Side-chain changes in a minibinder against a Debaryomycetaceae thioesterase

The target was a thioesterase from Debaryomycetaceae, with the sequence: MIAKVLKLGFLFLLVTSHKTLPFAYVVRFYYHAIQGFFLSRLKYLATKSNSFGYNSPKDLFTWVTLRSHASPLEIDMYMHKSNSTYFLDLDIARTKLLTRLLQKFWWACYDNDQGKFKSKHTLSNIPYTPVATVQCRFIKELKPFQKYDISSRILAWDDKWLFVLSKFVTKKKGEEVINAIALTKYVLKNGRITVAPKEYLEICGFLSEENDKINQKNYQLVTSLVDVQDLENVAKVMA

The starting minibinder, of 78 residues, had the sequence: GKTVTVETDEGRAVVVFSDNGLARVDIKAKEKDAAFRFFFIGEFILQMENFRVYAFTLTFDEDEDAWFREVFAEKIHN

Here is the predicted structure of the unmutated complex.
Amino acid sequence: MIAKVLKLGFLFLLVTSHKTLPFAYVVRFYYHAIQGFFLSRLKYLATKSNSFGYNSPKDLFTWVTLRSHASPLEIDMYMHKSNSTYFLDLDIARTKLLTRLLQKFWWACYDNDQGKFKSKHTLSNIPYTPVATVQCRFIKELKPFQKYDISSRILAWDDKWLFVLSKFVTKKKGEEVINAIALTKYVLKNGRITVAPKEYLEICGFLSEENDKINQKNYQLVTSLVDVQDLENVAKVMA
Amino acid sequence: GKTVTVETDEGRAVVVFSDNGLARVDIKAKEKDAAFRFFFIGEFILQMENFRVYAFTLTFDEDEDAWFREVFAEKIHN
């Protein structure tokens, strides 16, 4: 009995955060960041347009998909993907979205096109993107080795916050099944200075009267959200 | 529903229980690693008590952006 408790306690400690978990997470995170920034630089310079094709107002609300599967290392004691591992997946999926969609803004900062910085061609000009809030609603569990997609889009914004919606999806008989829905609230910062979404969305070429109307509707949905359970309804009624 | 609050120097977790064996986990933490530790441990304990987590909310303290600023603040201005 005592040996079993100590063994379980040791296994619990091995799994807990005293160990820097996710070497795989760090590799996947930086892979998408590097691919979105550095490997696309030459293509961007040739055209001065987004090398992934996101260049006009119709592209603002595009879904960007990360394909994945439920790794054995992510499985909990009930033989399903652990809910905490969804948080890590979301980071990678959102990184893929923002590095690709906001490419023109990232390079505009790097090149100091607005004259805000002392020098140009430096990575220190690029704002960081702290996450303020992540909310997730679990609907249907993912089984070991099950393949799924994480699709993310910009949902709404105001004068400070950028809202990103993500959905974990699988297919059953050719139909999409939503396994989880998440809402992330971002702010872009250069030190203490907040970069307004209107600024970076305009540089990317995404603002229009049509998109402002869509934003007004979706913003009302996210700001009237009382309970995280209601995320499923937001996904149903959003524009 | 009943609530349980756990607070440490790394953050705060609030678990909201419902009568149907479901729980929501609301975490406020200063950094992602702390939020992950709270969530993982909380989920494990809840599963041992036969509760399923149906949703979570993670909130990071924006006013504590000094830990973000230490890396990037000097690069904004000069």

All structures and effects on binding described here were predicted by computation, and none was measured experimentally.

With the starting binder as the baseline, the first design put arginine in place of Phe39 and valine in place of both Phe56 and Phe68, and was expected to be a much weaker binder. Binder Phe39, on helix 1, had rested against target Asn83, Ser84 and Phe138. Phe56, on strand 4, had met target Val134, Cys136 and Phe138, and Phe68, on strand 5, target Tyr128. The variant could not be placed reliably on the target, and the loss could not be assigned to any single change.

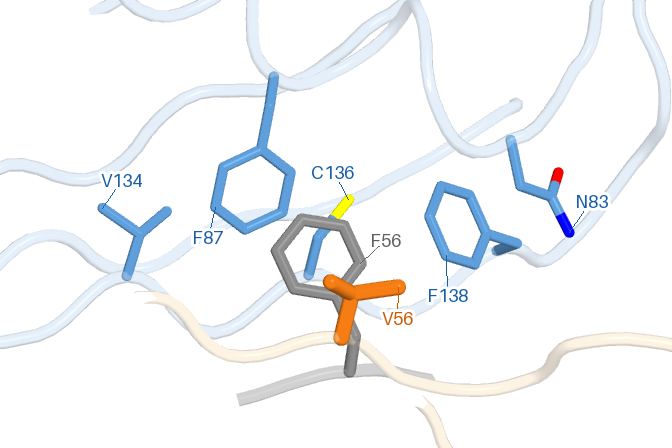
Valine in place of binder Phe56 near target Phe87, Val134, Cys136 and Phe138, with the old side chain gray, the new one orange and target residues blue. In every panel, a dashed line is a polar contact in that particular model; the text follows the consensus of the predictions, so the two can differ.

Isoleucine in place of Lys32, tryptophan in place of Ile76 and aspartate in place of Asn78 were together predicted to be severely damaging. Binder Lys32, on helix 1, had lain against target Phe87 and formed a salt bridge with target Asp91, whereas the two loop residues had no consistent contact. Isoleucine cannot pair with a carboxylate, which may have contributed, but the new binding mode was uncertain and the changes were not separated.

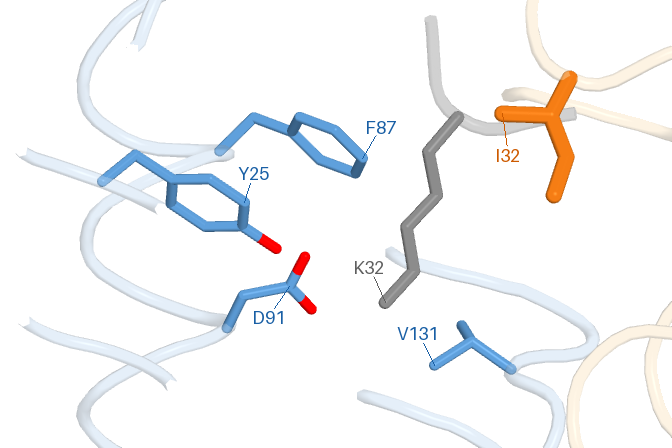
Isoleucine in place of binder Lys32, overlaid on the earlier pose, with target Tyr25, Phe87, Asp91 and Val131.

Arginine in place of Phe72, made alone, was expected to give a much weaker binder. This strand 5 residue had no persistent contact with the target in the baseline, and no dependable complex was obtained for the variant, so the contacts did not explain the result.

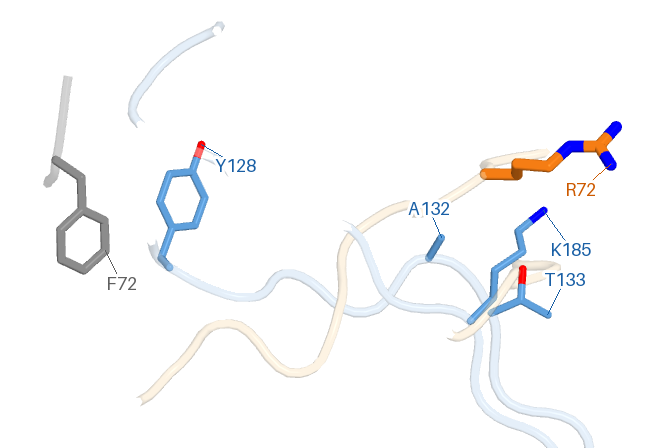
Arginine in place of binder Phe72, overlaid on the earlier pose, with target Tyr128, Ala132, Thr133 and Lys185.

The next design combined asparagine in place of Phe40, aspartate in place of Phe56 and lysine in place of Thr57, a set predicted to be highly damaging. Binder Phe40, on helix 1, had touched target Ser84, and binder Thr57, on strand 4, target Gln135. Aspartate at position 56 would bring a charge against the nonpolar target residues Val134, Cys136 and Phe138, where shedding its water would be costly. That explanation remained tentative, since three residues changed and the modelled pose was unreliable.

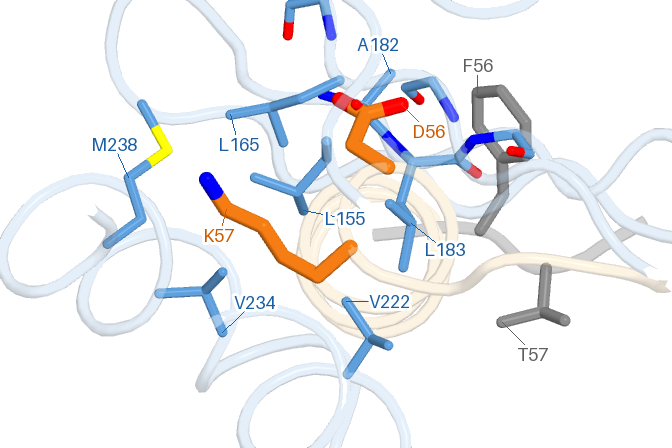
Aspartate and lysine in place of binder Phe56 and Thr57, overlaid on the earlier pose, with target residues including Val164, Leu165, Leu183 and Thr184.

A design with glutamate in place of Ala55, phenylalanine in place of Thr57 and arginine in place of Leu58 was expected to be a far weaker binder. All three positions lay on strand 4, which paired with a target strand through backbone hydrogen bonds. Binder Ala55 had contacted target Arg137 and Val228, Thr57 target Gln135, and Leu58 target Phe87. Exchanging leucine for a charged group beside that ring was one plausible cost, although no trustworthy pose was available to support it.

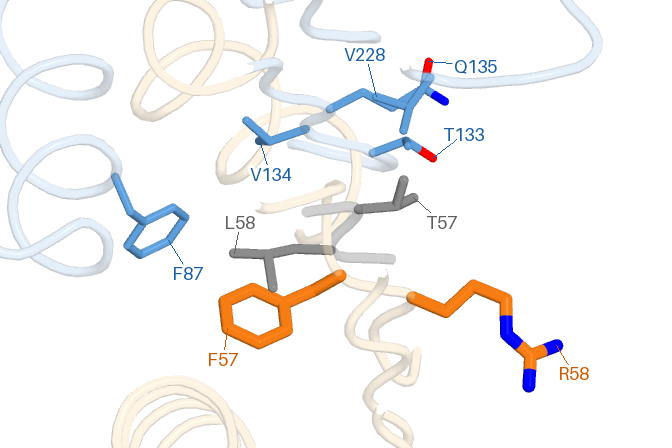
Phenylalanine and arginine in place of binder Thr57 and Leu58, overlaid on the earlier pose, with target Phe87, Thr133, Val134, Gln135 and Val228.

Methionine in place of Tyr54 was predicted to be damaging. On strand 4, the tyrosine had lain against target Arg137 and Gln229 and hydrogen-bonded to the latter, while its backbone bonded to target Arg137 and Phe138. The variant's position on the target was uncertain. Methionine offers the same backbone groups, so the loss suggested a role for the rigid ring or its hydroxyl.

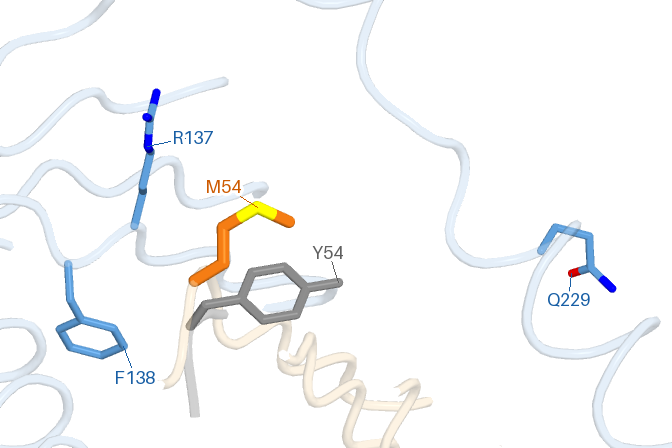
Methionine in place of binder Tyr54, with target Arg137, Phe138 and Gln229.

Valine in place of Phe68, this time alone, was predicted to be advantageous. The phenylalanine had contacted target Tyr128, whereas valine made no lasting contact and the binder shifted on the target. Binder Glu43 gained a hydrogen bond to target Ser84, and binder Val53 settled against target Asn83 and Phe138. In exchange, binder Arg24 lost its salt bridge with target Asp227 and its contact with target Val228, and binder Phe39 left target Phe138. Removing the ring may have let the helix and strand 4 sit more favorably. This design became the baseline.

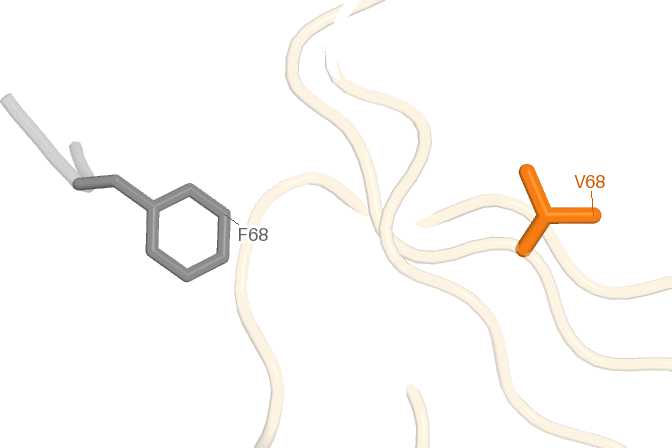
Valine in place of binder Phe68, with the old binder overlaid on the new pose and no target residue near enough to draw.

Tyrosine in place of Phe36 was predicted to be tolerated, with no clear gain, and was not kept. In the new baseline this helix 1 residue lay against target Ser84, Phe87 and Leu88. Tyrosine stayed against Ser84 and Leu88, but both it and binder Arg69 lost contact with target Phe87. The site appeared to accommodate the hydroxyl without offering it a hydrogen bond.

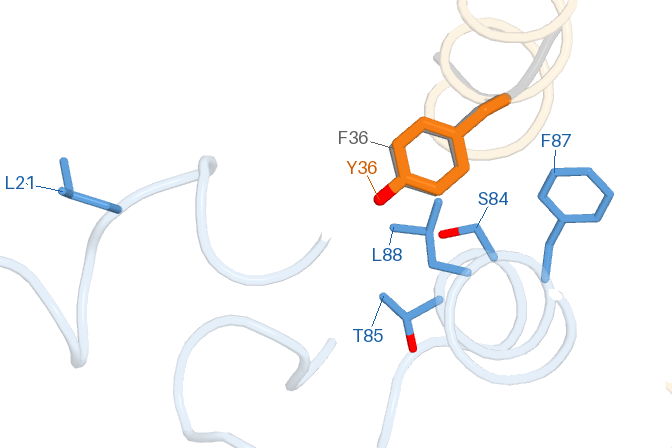
Tyrosine in place of binder Phe36, with target Leu21, Ser84, Thr85, Phe87 and Leu88.

With glycine in place of Phe40, the design was expected to bind about as well as the baseline, which was retained. The ring had only grazed target Ser82 and Ser84, and glycine remained marginally in touch with Ser84. Binder Phe56 and Arg69 lost their contacts with target Phe87. A large hydrophobic group apparently contributed little opposite these small polar residues.

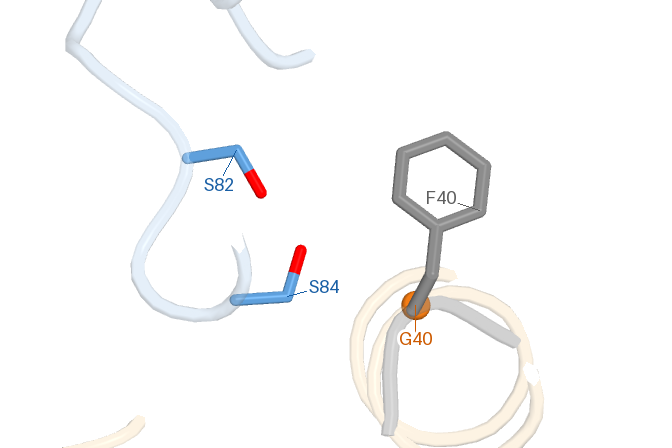
Glycine in place of binder Phe40, with target Ser82 and Ser84.

Threonine in place of Met48 left predicted binding essentially unchanged and was not carried forward. Either side chain at this helix 1 position merely brushed target Met77, consistent with a peripheral role. Elsewhere, the salt bridge from binder Lys32 to target Asp91 disappeared, and binder Glu43 lost its packing against target Ser82 and a hydrogen bond to target Ser84, all without evident cost.

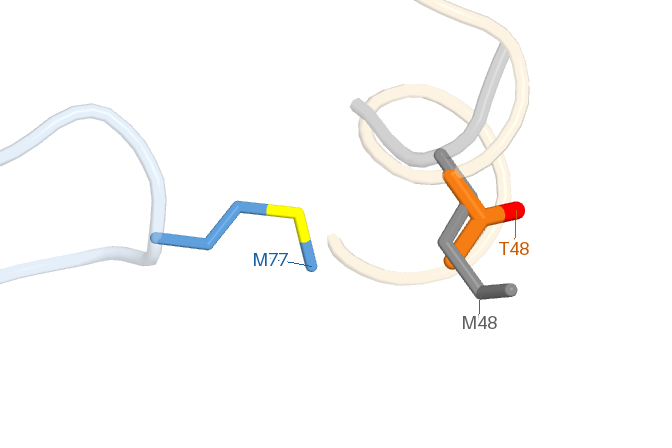
Threonine in place of binder Met48, with target Met77.

Leucine in place of Phe39 was expected to yield a weaker binder. From helix 1, phenylalanine had reached both Asn83 and Ser84 of the target, but leucine reached only Ser84. Because both side chains are nonpolar, the length and flat face of the ring probably mattered in addition to hydrophobicity.

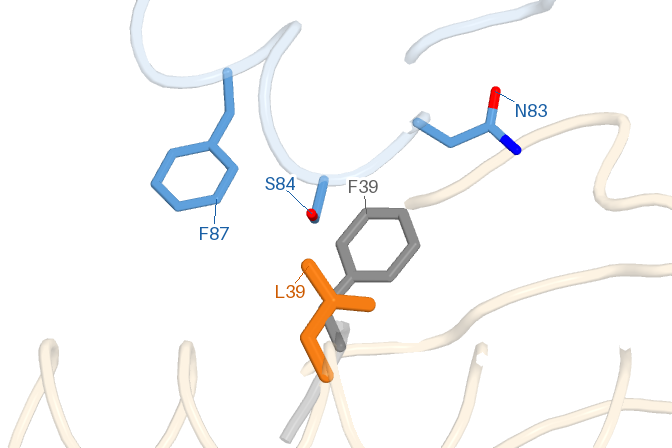
Leucine in place of binder Phe39, with target Asn83, Ser84 and Phe87.

Alanine in place of Phe56 gave a design expected to be a much stronger binder. Alanine gave up the ring's packing against target Val134 and Cys136, but still touched target Phe87 and Phe138 and kept the backbone hydrogen bond with Cys136. Binder Phe39 gained contact with target Phe87, while binder Lys32 lost it. Binder Glu43 gained a hydrogen bond to target Asn83 but lost one to the backbone of target Ser84, along with its packing against target Ser82. The ring at position 56 may have crowded the target's two phenylalanines, with a methyl group allowing a closer fit. The alanine joined Val68 in the baseline.

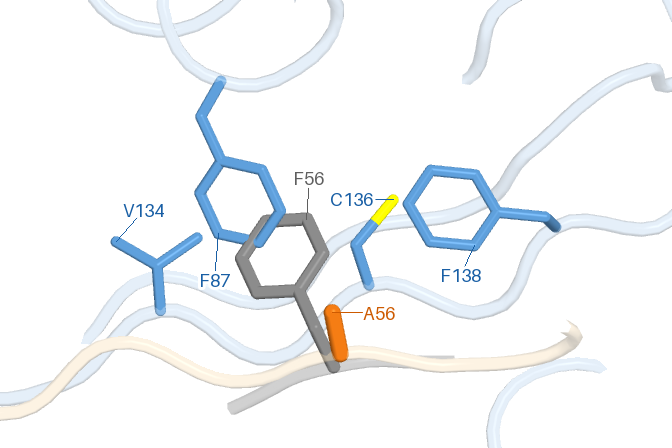
Alanine in place of binder Phe56, with target Phe87, Val134, Cys136 and Phe138.

Valine in place of Ala56 was predicted to be strongly damaging. Its own contacts matched those of alanine, but its neighbors on strand 4 were disturbed. Binder Val53 separated from target Asn83, and binder Tyr54 lost both its backbone hydrogen bond to target Arg137 and its contact with target Gln229. A new hydrogen bond from binder Thr59 to target Thr133 did not compensate. The branched side chain may have pried part of the strand away.

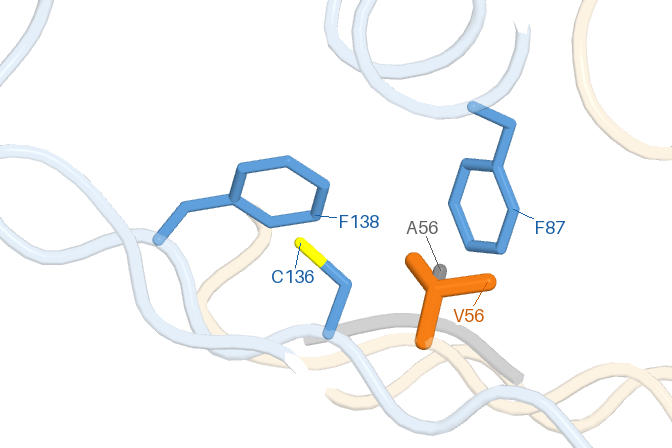
Valine in place of binder Ala56, with target Phe87, Cys136 and Phe138.

Glycine in place of Phe40, methionine in place of Arg69 and arginine in place of Phe72 were jointly predicted to be advantageous. Binder Gly40 only skimmed target Ser84. On strand 5, Met69 kept the contact with target Phe87 using an uncharged side chain. Binder Phe72 had by now come to rest against target Val228, and arginine instead formed a salt bridge with target Asp227. Binder Phe36, Phe39 and Leu58 gained contact with target Phe87, Phe138 and Val134, respectively. Binder Phe36 and Thr57 parted from target Ser84 and Gln135, and binder Glu62 lost a salt bridge with target Lys189.

All three changes entered the baseline, and none could be credited alone. Gly40 by itself had been neutral, and Arg72 had been very damaging in the starting binder, so the arginine's effect probably depended on the altered pose or the accompanying residues.

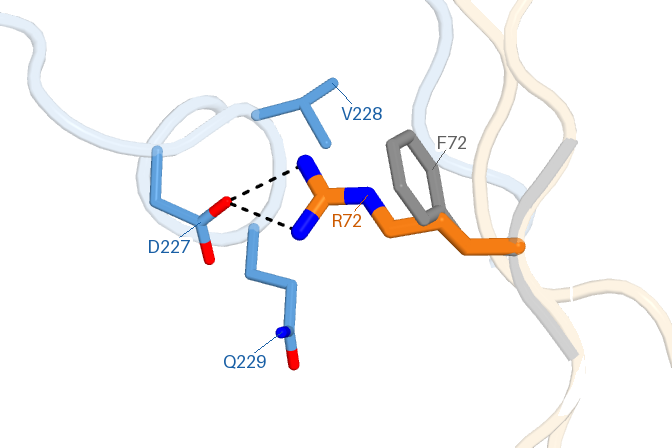
Arginine in place of binder Phe72, with the old binder overlaid on the new pose, beside target Asp227, Val228 and Gln229.

Tyrosine in place of Phe51 was expected to make a much weaker binder. The backbone of this strand 4 residue had hydrogen-bonded to target Tyr78, whereas the tyrosine made only glancing contact with it. Binder Leu58 also left target Val134, although binder Glu62 regained its salt bridge with target Lys189. The hydroxyl may have displaced the strand, but the contacts only partly explained so large an effect.

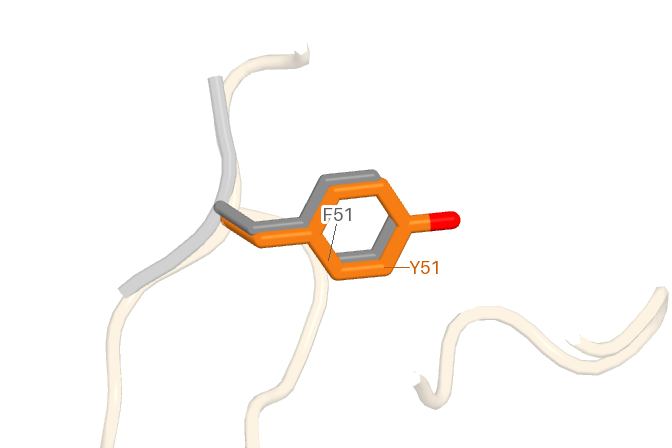
Tyrosine in place of binder Phe51, with no target residue near enough to draw.

Leucine in place of Ala56 was predicted to be highly damaging. Leucine retained the contact with target Phe87 and the backbone bond with target Cys136, but no longer met target Phe138. Binder Phe39 also lost Phe138, binder Phe36 lost target Leu88, and the salt bridge between binder Lys32 and target Asp91 broke. Together with phenylalanine and valine, this suggested that the site had little room for anything larger than a methyl group.

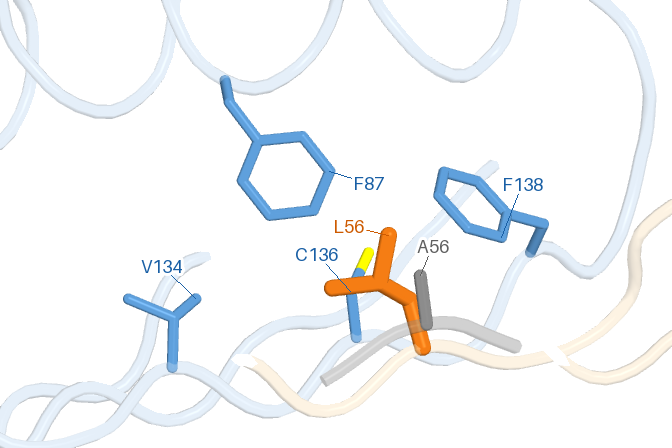
Leucine in place of binder Ala56, with target Phe87, Val134, Cys136 and Phe138.

The best design overall carried Gly40, Ala56, Val68, Met69 and Arg72. It had a confidently modelled interface and was expected to be a much stronger binder than the start. Its sequence was: GKTVTVETDEGRAVVVFSDNGLARVDIKAKEKDAAFRFFGIGEFILQMENFRVYAATLTFDEDEDAWVMEVRAEKIHN

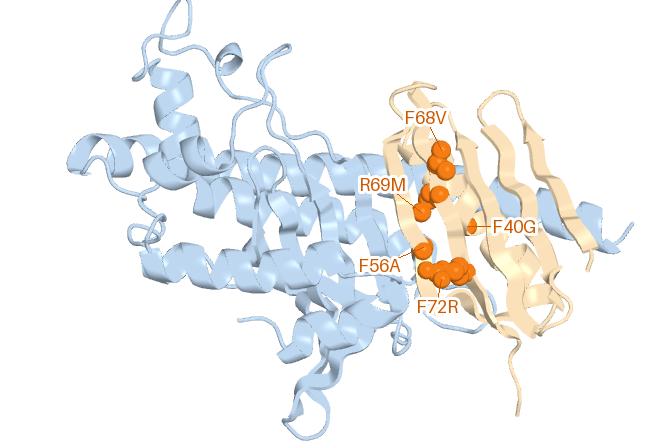
The whole final complex, with the target pale blue, the binder pale orange and the side chains that differ from the start as orange spheres.

Overall, the predictions favored a binder strand paired with the target's backbone, through binder positions 54, 56, 58 and 60 opposite target Phe138, Cys136, Val134 and Ala132. Along that strand they preferred phenylalanine at 51, tyrosine at 54 and, most clearly, a small alanine at 56. Target Phe87 was surrounded by nonpolar binder residues, including Leu58, Met69, Phe39 and an aromatic ring at 36. Polar contacts came from binder Glu43 to target Ser82 and Asn83 and from binder Gln47 to target Asp76, although neither position was varied. Binder Lys32 and Arg72 paired with target Asp91 and Asp227, with no benefit isolated for either.

Binder positions 40 and 48 tolerated smaller residues, and 68 did better as valine than as phenylalanine. The predictions argued against added bulk at 56, leucine at 39, methionine at 54, tyrosine at 51 and arginine at 72 in the otherwise unchanged binder. Less directly, they also disfavored charges at 56 and 58, which faced the target's hydrophobic patch around Phe87.